Reshaping a minibinder against a nuclear transport factor 2 family protein

A tryptophan on one of the target's helices was the landmark of this site, with the open edge of a beta strand and several arginines nearby. The target was a nuclear transport factor 2 family protein from Novosphingobium bradum, possibly a single domain of it, and the binder was a 75-residue miniprotein. Nothing was tested at the bench: the structures and all effects on binding were model predictions.

Target sequence: MTLEELIARESIRDTLAVVSRAGDHLDVEAYVGSFTPDGLLEYGTRLHNAGREAIRAWMEGARRHADKRGLIRHNVTSTCIELTGPVGAPTGAQVRSYYHVYTGIGPDHFGWYEDRFEPCEGRWLLAHRAVGVDWVSPESRFAPRQ

Starting binder: SQLEDLEKKADRVLEMGKDFFGEATDISISKSIYENEDDGEPWVSLLVEVGEDSSANFEFPLEEVKDDEINFGFI

Backbone model:
Amino acid sequence: MTLEELIARESIRDTLAVVSRAGDHLDVEAYVGSFTPDGLLEYGTRLHNAGREAIRAWMEGARRHADKRGLIRHNVTSTCIELTGPVGAPTGAQVRSYYHVYTGIGPDHFGWYEDRFEPCEGRWLLAHRAVGVDWVSPESRFAPRQ
Amino acid sequence: SQLEDLEKKADRVLEMGKDFFGEATDISISKSIYENEDDGEPWVSLLVEVGEDSSANFEFPLEEVKDDEINFGFI
Repeated sequence: MTLEELIARESIRDTLAVVSRAGDHLDVEAYVGSFTPDGLLEYGTRLHNAGREAIRAWMEGARRHADKRGLIRHNVTSTCIELTGPVGAPTGAQVRSYYHVYTGIGPDHFGWYEDRFEPCEGRWLLAHRAVGVDWVSPESRFAPRQ
Repeated sequence: SQLEDLEKKADRVLEMGKDFFGEATDISISKSIYENEDDGEPWVSLLVEVGEDSSANFEFPLEEVKDDEINFGFI
């Protein structure tokens, strides 16, 4: 593993933490800045956010309704990073992880991320995040019912 | 009629979308109703366009629409 590959992997792990914490805390600019300018956020067939300005508008909406949101914590685990492009000098990454969301009801929902990262603005950022849902509590107010 | 009821629910989704995203000159919000191929039920699509190059699309079964509850922040 080259130093460039190690730096990429560390930057990817940092961005994963930053975007999850930014979402939990409604830190709009940190959340938006974790995506590339043309970044895509998909949530099954229910949500398709394309580009930073749509993601920002969505996050601003969530922030305006923060009193209805309550406690939320995204925990990302079991992260698998596959660097892509030239050996030793990666230009992209395919990243898969699980997430578990806790709210005031306790376990709320969980599933997986399938992410594509690329170098951008001195970091490795989300060019694409696909969100899947494996389970939703009957008491959940946050995830679509299955 | 059932068509009128579906249109009223879709209009509510549009109203709630406008409340959630706010009204600004660079934001355009529209709705459409369609029959989902997977379940055969009526669904609503809410399209939010922001500036020239950004957009969000939200799709819900109309049966999930309640008088005062739609959660756009489901992540």

At the outset, the binder's third strand paired with the backbone of target Arg46, His48 and Ala50. Phe20 and Phe21, on the binder's first helix, lay against target Trp58, as did the end of the binder's C-terminal loop. Each mutant was made from, and compared with, the best design so far, here called the template. All swaps were in the binder.

With F58L, predicted binding was essentially unchanged. Binder Phe58, on the third strand, had touched target Leu47 and Trp58, whereas leucine reached only Leu47. The ring's contact with the tryptophan seemed dispensable, and the template stayed as it was.

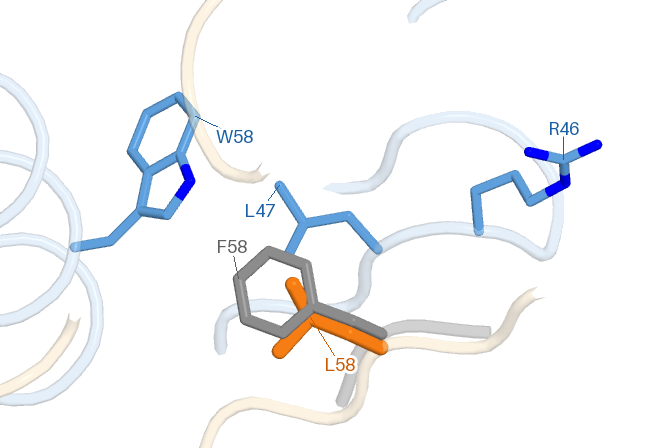
F58L beside target Arg46, Leu47 and Trp58, with the old side chain gray, the new one orange and target residues blue. Only one of the repeated predictions is pictured each time, with dashes for its possible hydrogen bonds; the description keeps to bonds found in a majority of the models.

The mutant carrying G22P, S54V and P61Y was predicted to bind far worse. Binder Pro22 and Tyr61 made fuller contact with target Arg64 and Arg46, respectively, but Val54 lost the serine's contact with target Gly51. Binder Phe21 also lost its backbone hydrogen bond to target Arg64. New polar contacts elsewhere did not compensate, and no single swap could be blamed.

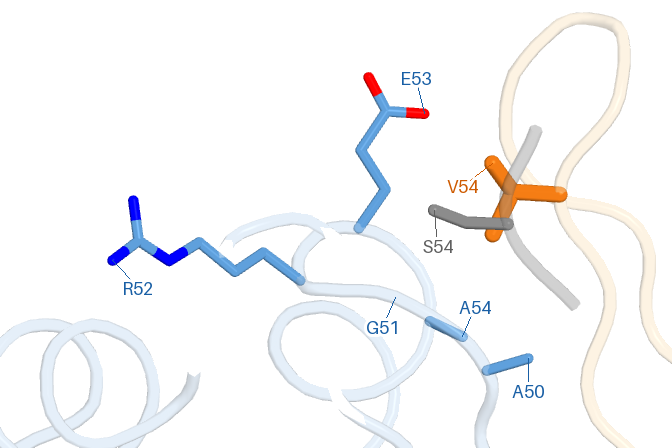
S54V and the target stretch from Ala50 to Ala54.

F20V alone was strongly disfavored by the calculation. The binder's ring had covered target Trp58, Gly61, Ala62 and His65, and valine kept only the backbone hydrogen bond to target Arg64. Glycine and alanine leave a shallow patch on a helix face, which a broad ring can cover and valine was probably too short to reach.

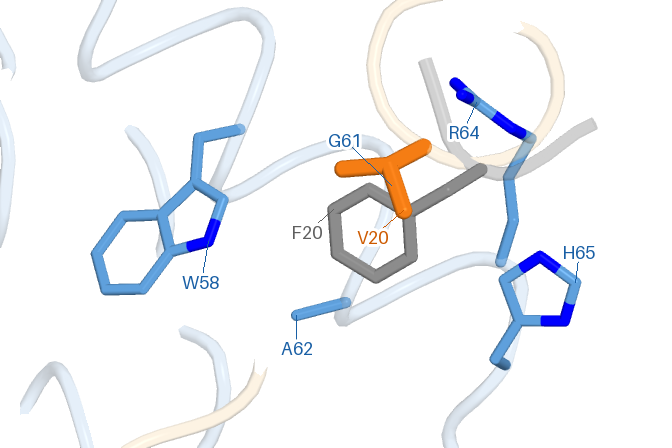
F20V with target Trp58, Gly61, Ala62, Arg64 and His65.

G73D improved predicted binding. Binder Gly73, in the C-terminal loop, had only grazed target Trp58 and Phe142, while the aspartate formed a salt bridge with target Arg69. Putting a carboxylate within reach of that positive charge was the likely source of the gain. This mutant became the template.

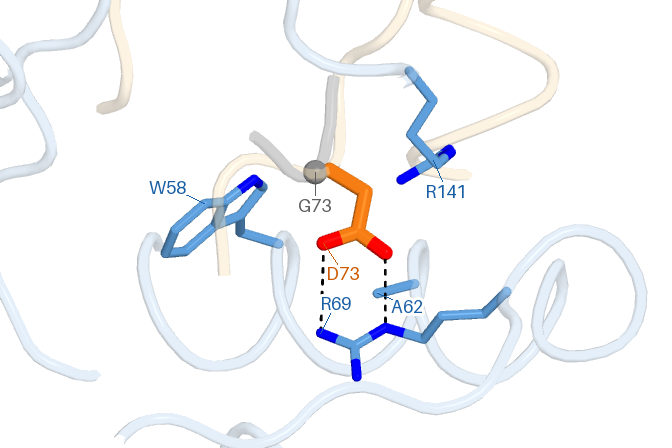
G73D among target Trp58, Ala62, Arg69 and Arg141.

Together, S54L, F58I and V65A greatly reduced predicted binding. In the template, binder Ser54 hydrogen-bonded to the backbone of target Ala50, Gly51 and Ala54, which leucine, lacking a hydroxyl, could not do. Binder Ile58 touched target Leu47 but not Trp58, much as leucine had done harmlessly, and position 65 made no lasting contact either way. Suspicion therefore fell mainly on position 54.

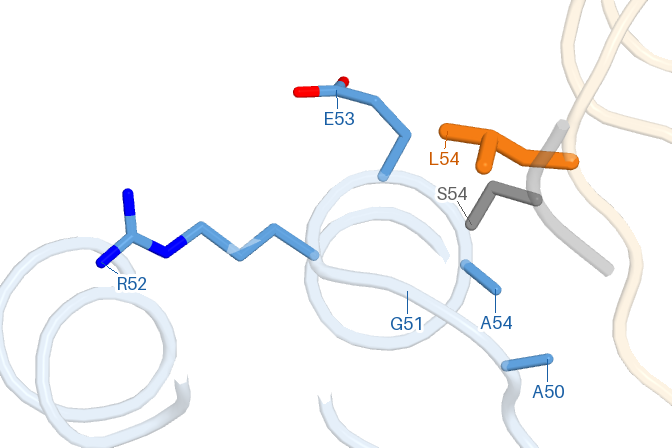
S54L next to target Ala50, Gly51, Arg52, Glu53 and Ala54.

S54I by itself was predicted to bind much worse. Isoleucine rested on target Glu53 and Ala54, but gave up the serine's hydrogen bonds and its contact with target Gly51. The target's chain passes from strand to helix here, exposing backbone polar groups. A bulky, greasy side chain probably crowded that turn while leaving those groups without partners, which would fit the valine and leucine mutants too.

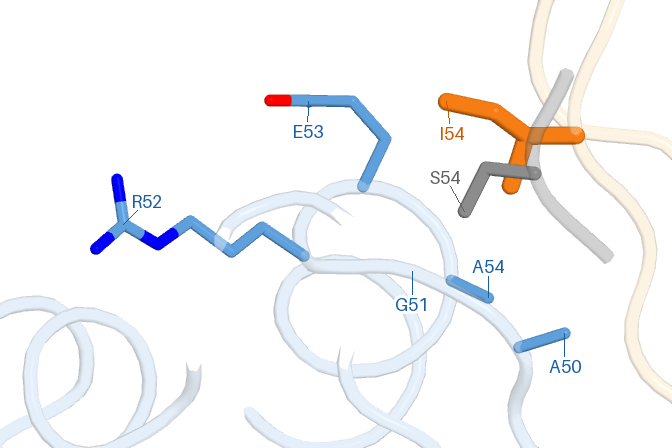
S54I alongside target residues Ala50 through Ala54.

The combination of A56L, E64D and D73G was disfavored by the calculation. Binder Leu56 added target Leu47 and Ala54 to the alanine's contact with Asn49, and binder Asp64 kept the salt bridge to target Arg46. Restoring glycine at 73, however, removed the bridge to target Arg69. That reversal of an earlier gain was the simplest explanation, though the other swaps may have contributed.

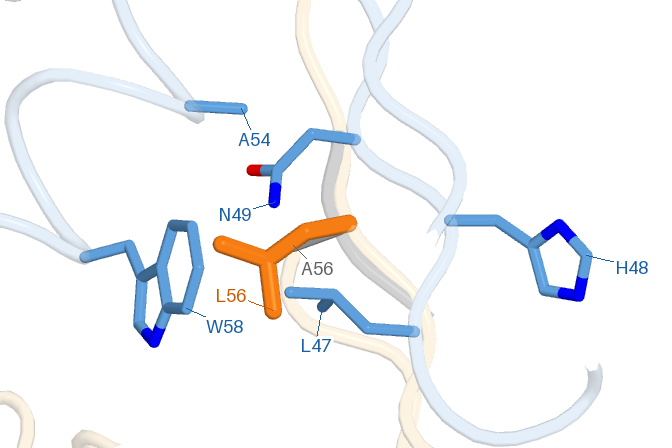
A56L with target Leu47, His48, Asn49, Ala54 and Trp58.

For F21V, E64P and F72H, predicted binding was sharply reduced. In the template, binder Phe21 had lain on target Ala57 and Trp58, binder Glu64 had paired with target Arg46, and the backbone of binder Phe72 had bonded to target Trp58. The mutant could not be placed reliably on the target, so there were no new contacts to interpret.

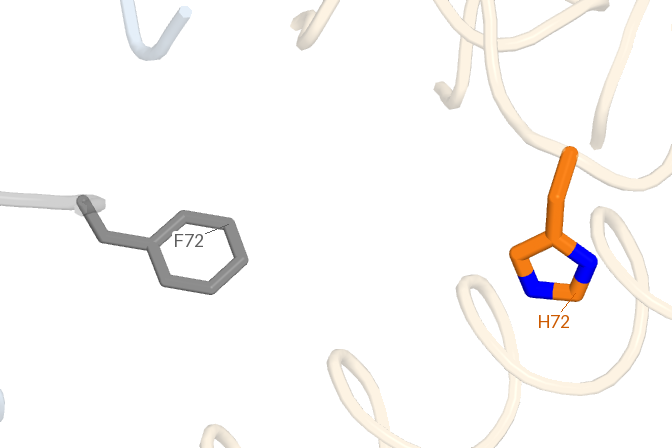
F72H, with the mutant laid onto the earlier design's pose and no target residue near enough to draw.

A mutant with E64D, D73G and I75Q was predicted to bind worse. This time the shorter acid at binder position 64 lost hold of target Arg46, and the bridge from position 73 to target Arg69 went as well. Binder Ile75 had nestled against target Gly23, Trp58 and Met59, whereas glutamine lay against Arg69 and Phe142. Either the lost charge pairs or the lost hydrophobic packing could have accounted for the decline.

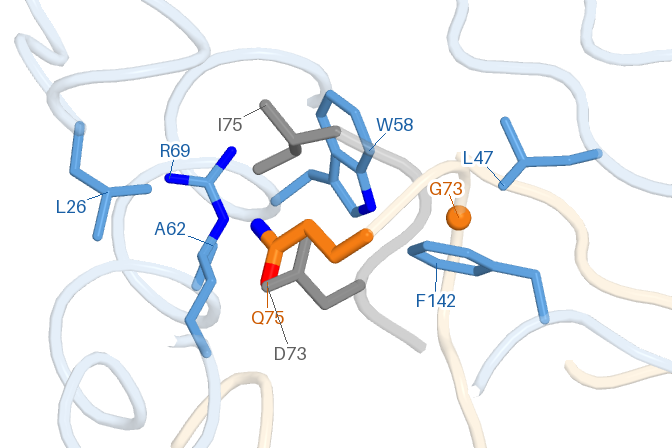
I75Q and D73G near target Trp58, Ala62, Arg69 and Phe142, with the old binder laid onto the new pose.

F21D, A56S and N71W together were heavily disfavored by the calculation. No dependable bound arrangement emerged. The swaps put a charge where binder Phe21 had covered target Ala57 and Trp58, a hydroxyl beside target Asn49, and a large ring where binder Asn71 had hydrogen-bonded to target Arg141. Aspartate on a nonpolar patch was a plausible culprit, but it was not tested alone.

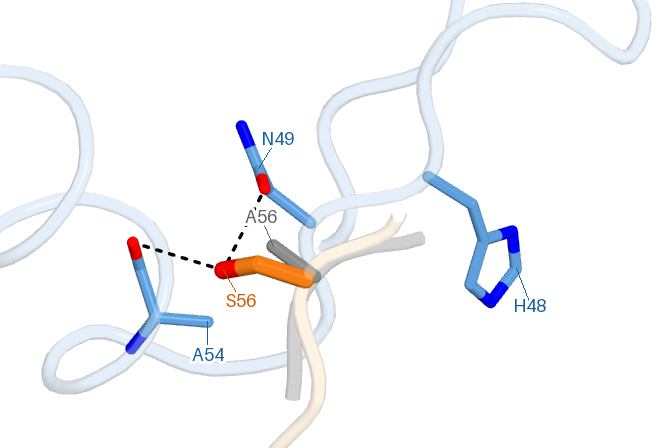
A56S beside target His48, Asn49 and Ala54.

The mutant with M16Q, S32T and E59V was predicted to bind better. Binder positions 16 and 32 had no persistent target contact before or after. Binder Val59 kept the backbone pairing with target Arg46 and now also packed against that residue, while binder Ile75 gained target Tyr31. Valine suits a beta strand and may have steadied this edge, although the credit belonged to the set. All three swaps entered the template.

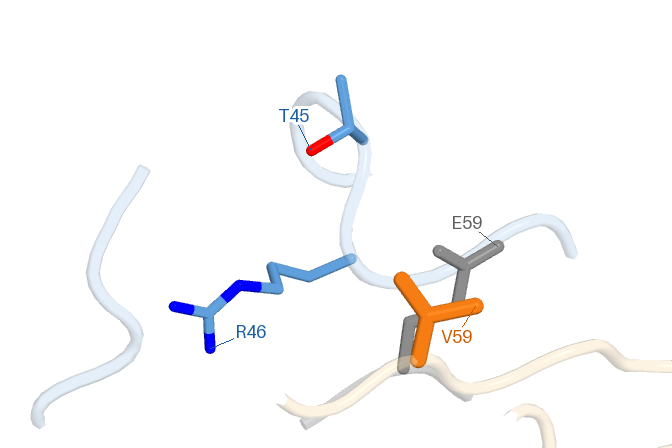
E59V with target Thr45 and Arg46.

On this new template, F20V reduced predicted binding. Valine again kept the backbone bond to target Arg64 while abandoning Trp58, Gly61 and Ala62, and neighboring binder Phe21 again lost its own bond to that arginine. The penalty was less severe than before, but pointed to the same need for a large side chain.

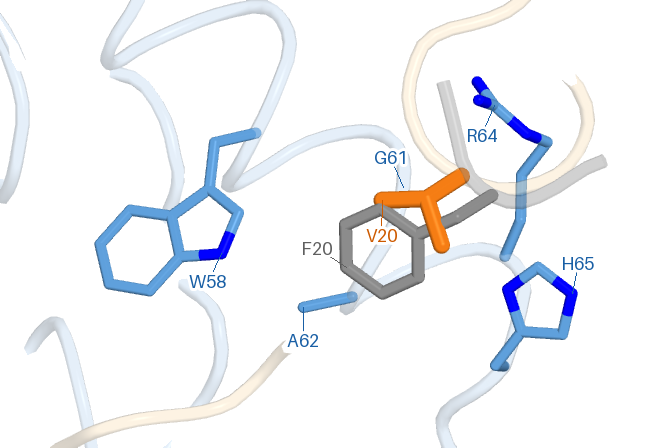
F20V facing the target helix at Trp58, Gly61, Ala62, Arg64 and His65.

A56S alone left predicted binding about the same. Binder Ser56 exchanged the alanine's packing on target Asn49 for a hydrogen bond to it, apparently an even trade. This made it an unlikely sole cause of the earlier collapse alongside F21D and N71W. The template kept alanine.

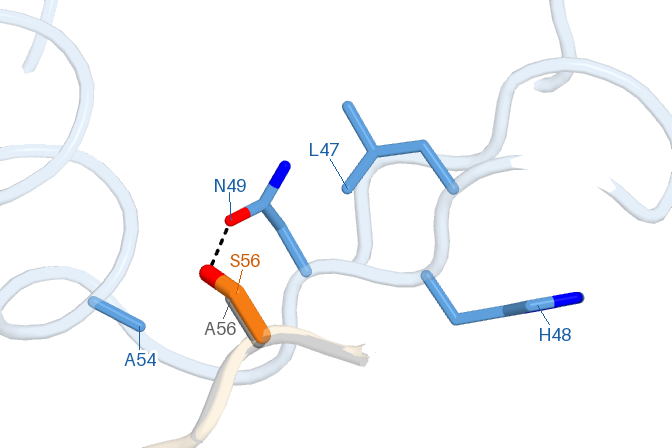
A56S near target Leu47, His48, Asn49 and Ala54.

The set F21L, D53N and F74Y was favored by the calculation. Binder Leu21 preserved the phenylalanine's contacts with target Ala57, Trp58 and Arg64, and position 53 still only brushed target Ala50. Binder Tyr74 stayed on target Tyr43 and Leu47 but traded Trp58 and Pro144 for Arg46. Meanwhile binder Val48 and Ala56 closed onto target Trp58, and binder Ser54 lost its earlier hydrogen bonds, bonding instead to the backbone of target Glu53. The smaller leucine may have let the sheet settle against the tryptophan, but no swap was isolated. All three were carried forward.

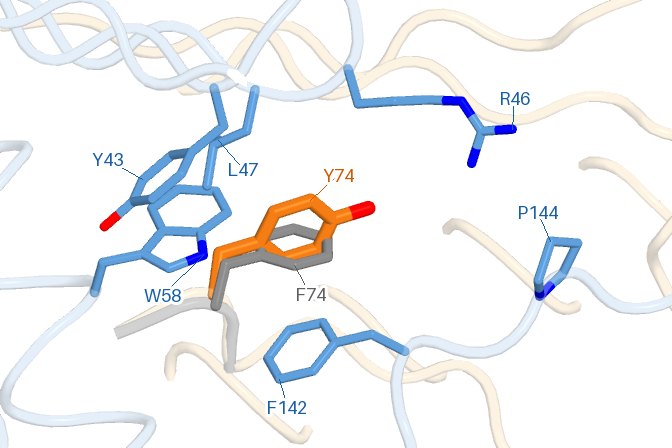
F74Y among target Tyr43, Arg46, Leu47, Trp58, Phe142 and Pro144.

With S54G, E64D and I75L, predicted binding was effectively unchanged. Binder Gly54 bonded through its backbone to target Glu53, binder Asp64 lost the bridge to target Arg46, and binder Leu75 retained target Tyr31 and Met59 but not Gly23 or Arg69. Unless the effects cancelled, small size mattered more than the hydroxyl at position 54, and the bridge from position 64 was expendable. The template was retained.

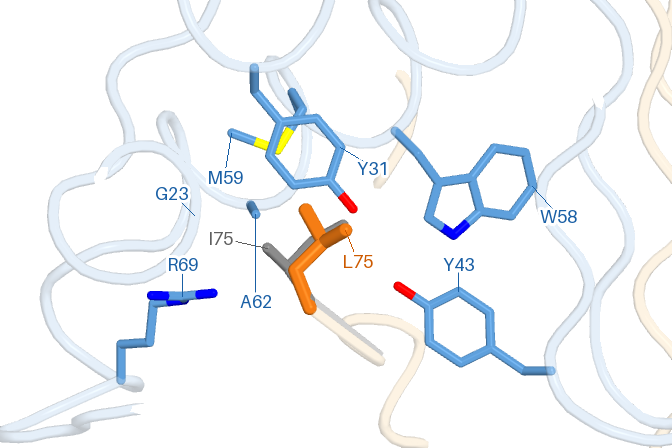
I75L surrounded by target Gly23, Tyr31, Tyr43, Trp58, Met59, Ala62 and Arg69.

The mutant combining L21F, A56S and I70P was predicted to bind worse. Binder Phe21 made the same contacts as leucine, but binder Val48 and Ser56 no longer touched target Trp58, the serine hydrogen-bonding to target Asn49. Binder Ser54 returned to its earlier bonds. This fitted the idea that leucine allowed closer packing, although binder Pro70, which like the isoleucine stayed clear of the target, might have disturbed its loop.

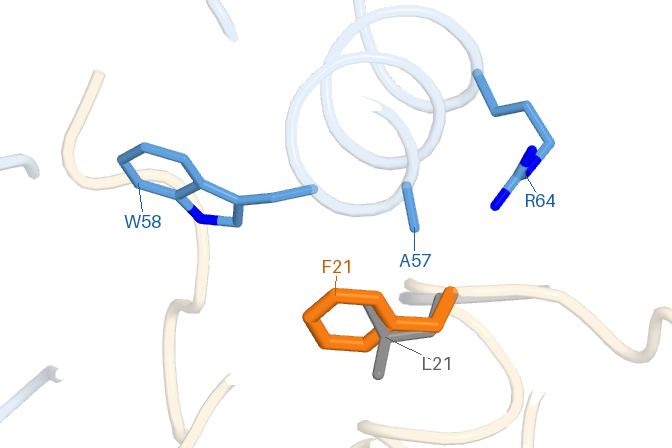
L21F against target Ala57, Trp58 and Arg64.

The best design overall was thus the template carrying M16Q, F21L, S32T, D53N, E59V, G73D and F74Y. It was predicted to bind far better than the starting binder, with a confidently modelled interface.

Final binder: SQLEDLEKKADRVLEQGKDFLGEATDISISKTIYENEDDGEPWVSLLVEVGENSSANFVFPLEEVKDDEINFDYI

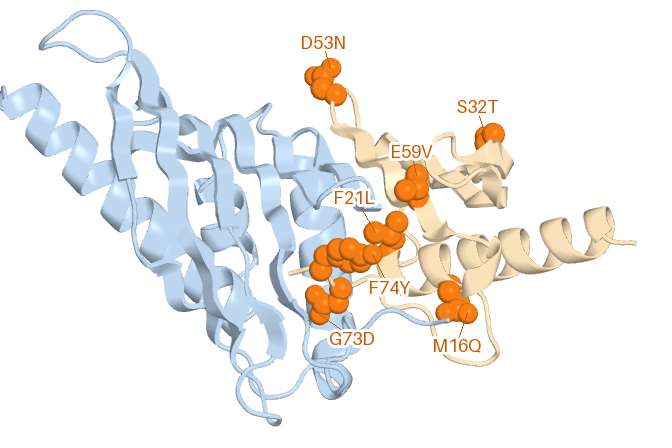
The final complex, with the target pale blue, the binder pale orange and side chains that differ from the start shown as orange spheres.

The predictions favored a binder that paired a strand with target Arg46, His48 and Ala50 and enclosed target Trp58 in hydrophobic side chains. Single swaps gave the firmest guidance: a broad ring at binder position 20 over target Gly61 and Ala62, a small residue at 54 beside the target's turn, and aspartate at 73 facing target Arg69. Binder Leu21, Val59 and Tyr74 were favored only within groups of swaps, and isoleucine or leucine appeared to suit position 75 near target Tyr31 and Met59. Leucine at binder position 58 and serine at 56 were tolerated. The predictions argued against shrinking position 20 to valine, putting a bulky aliphatic residue at 54, or giving up the acid at 73, and more tentatively against valine or aspartate at 21.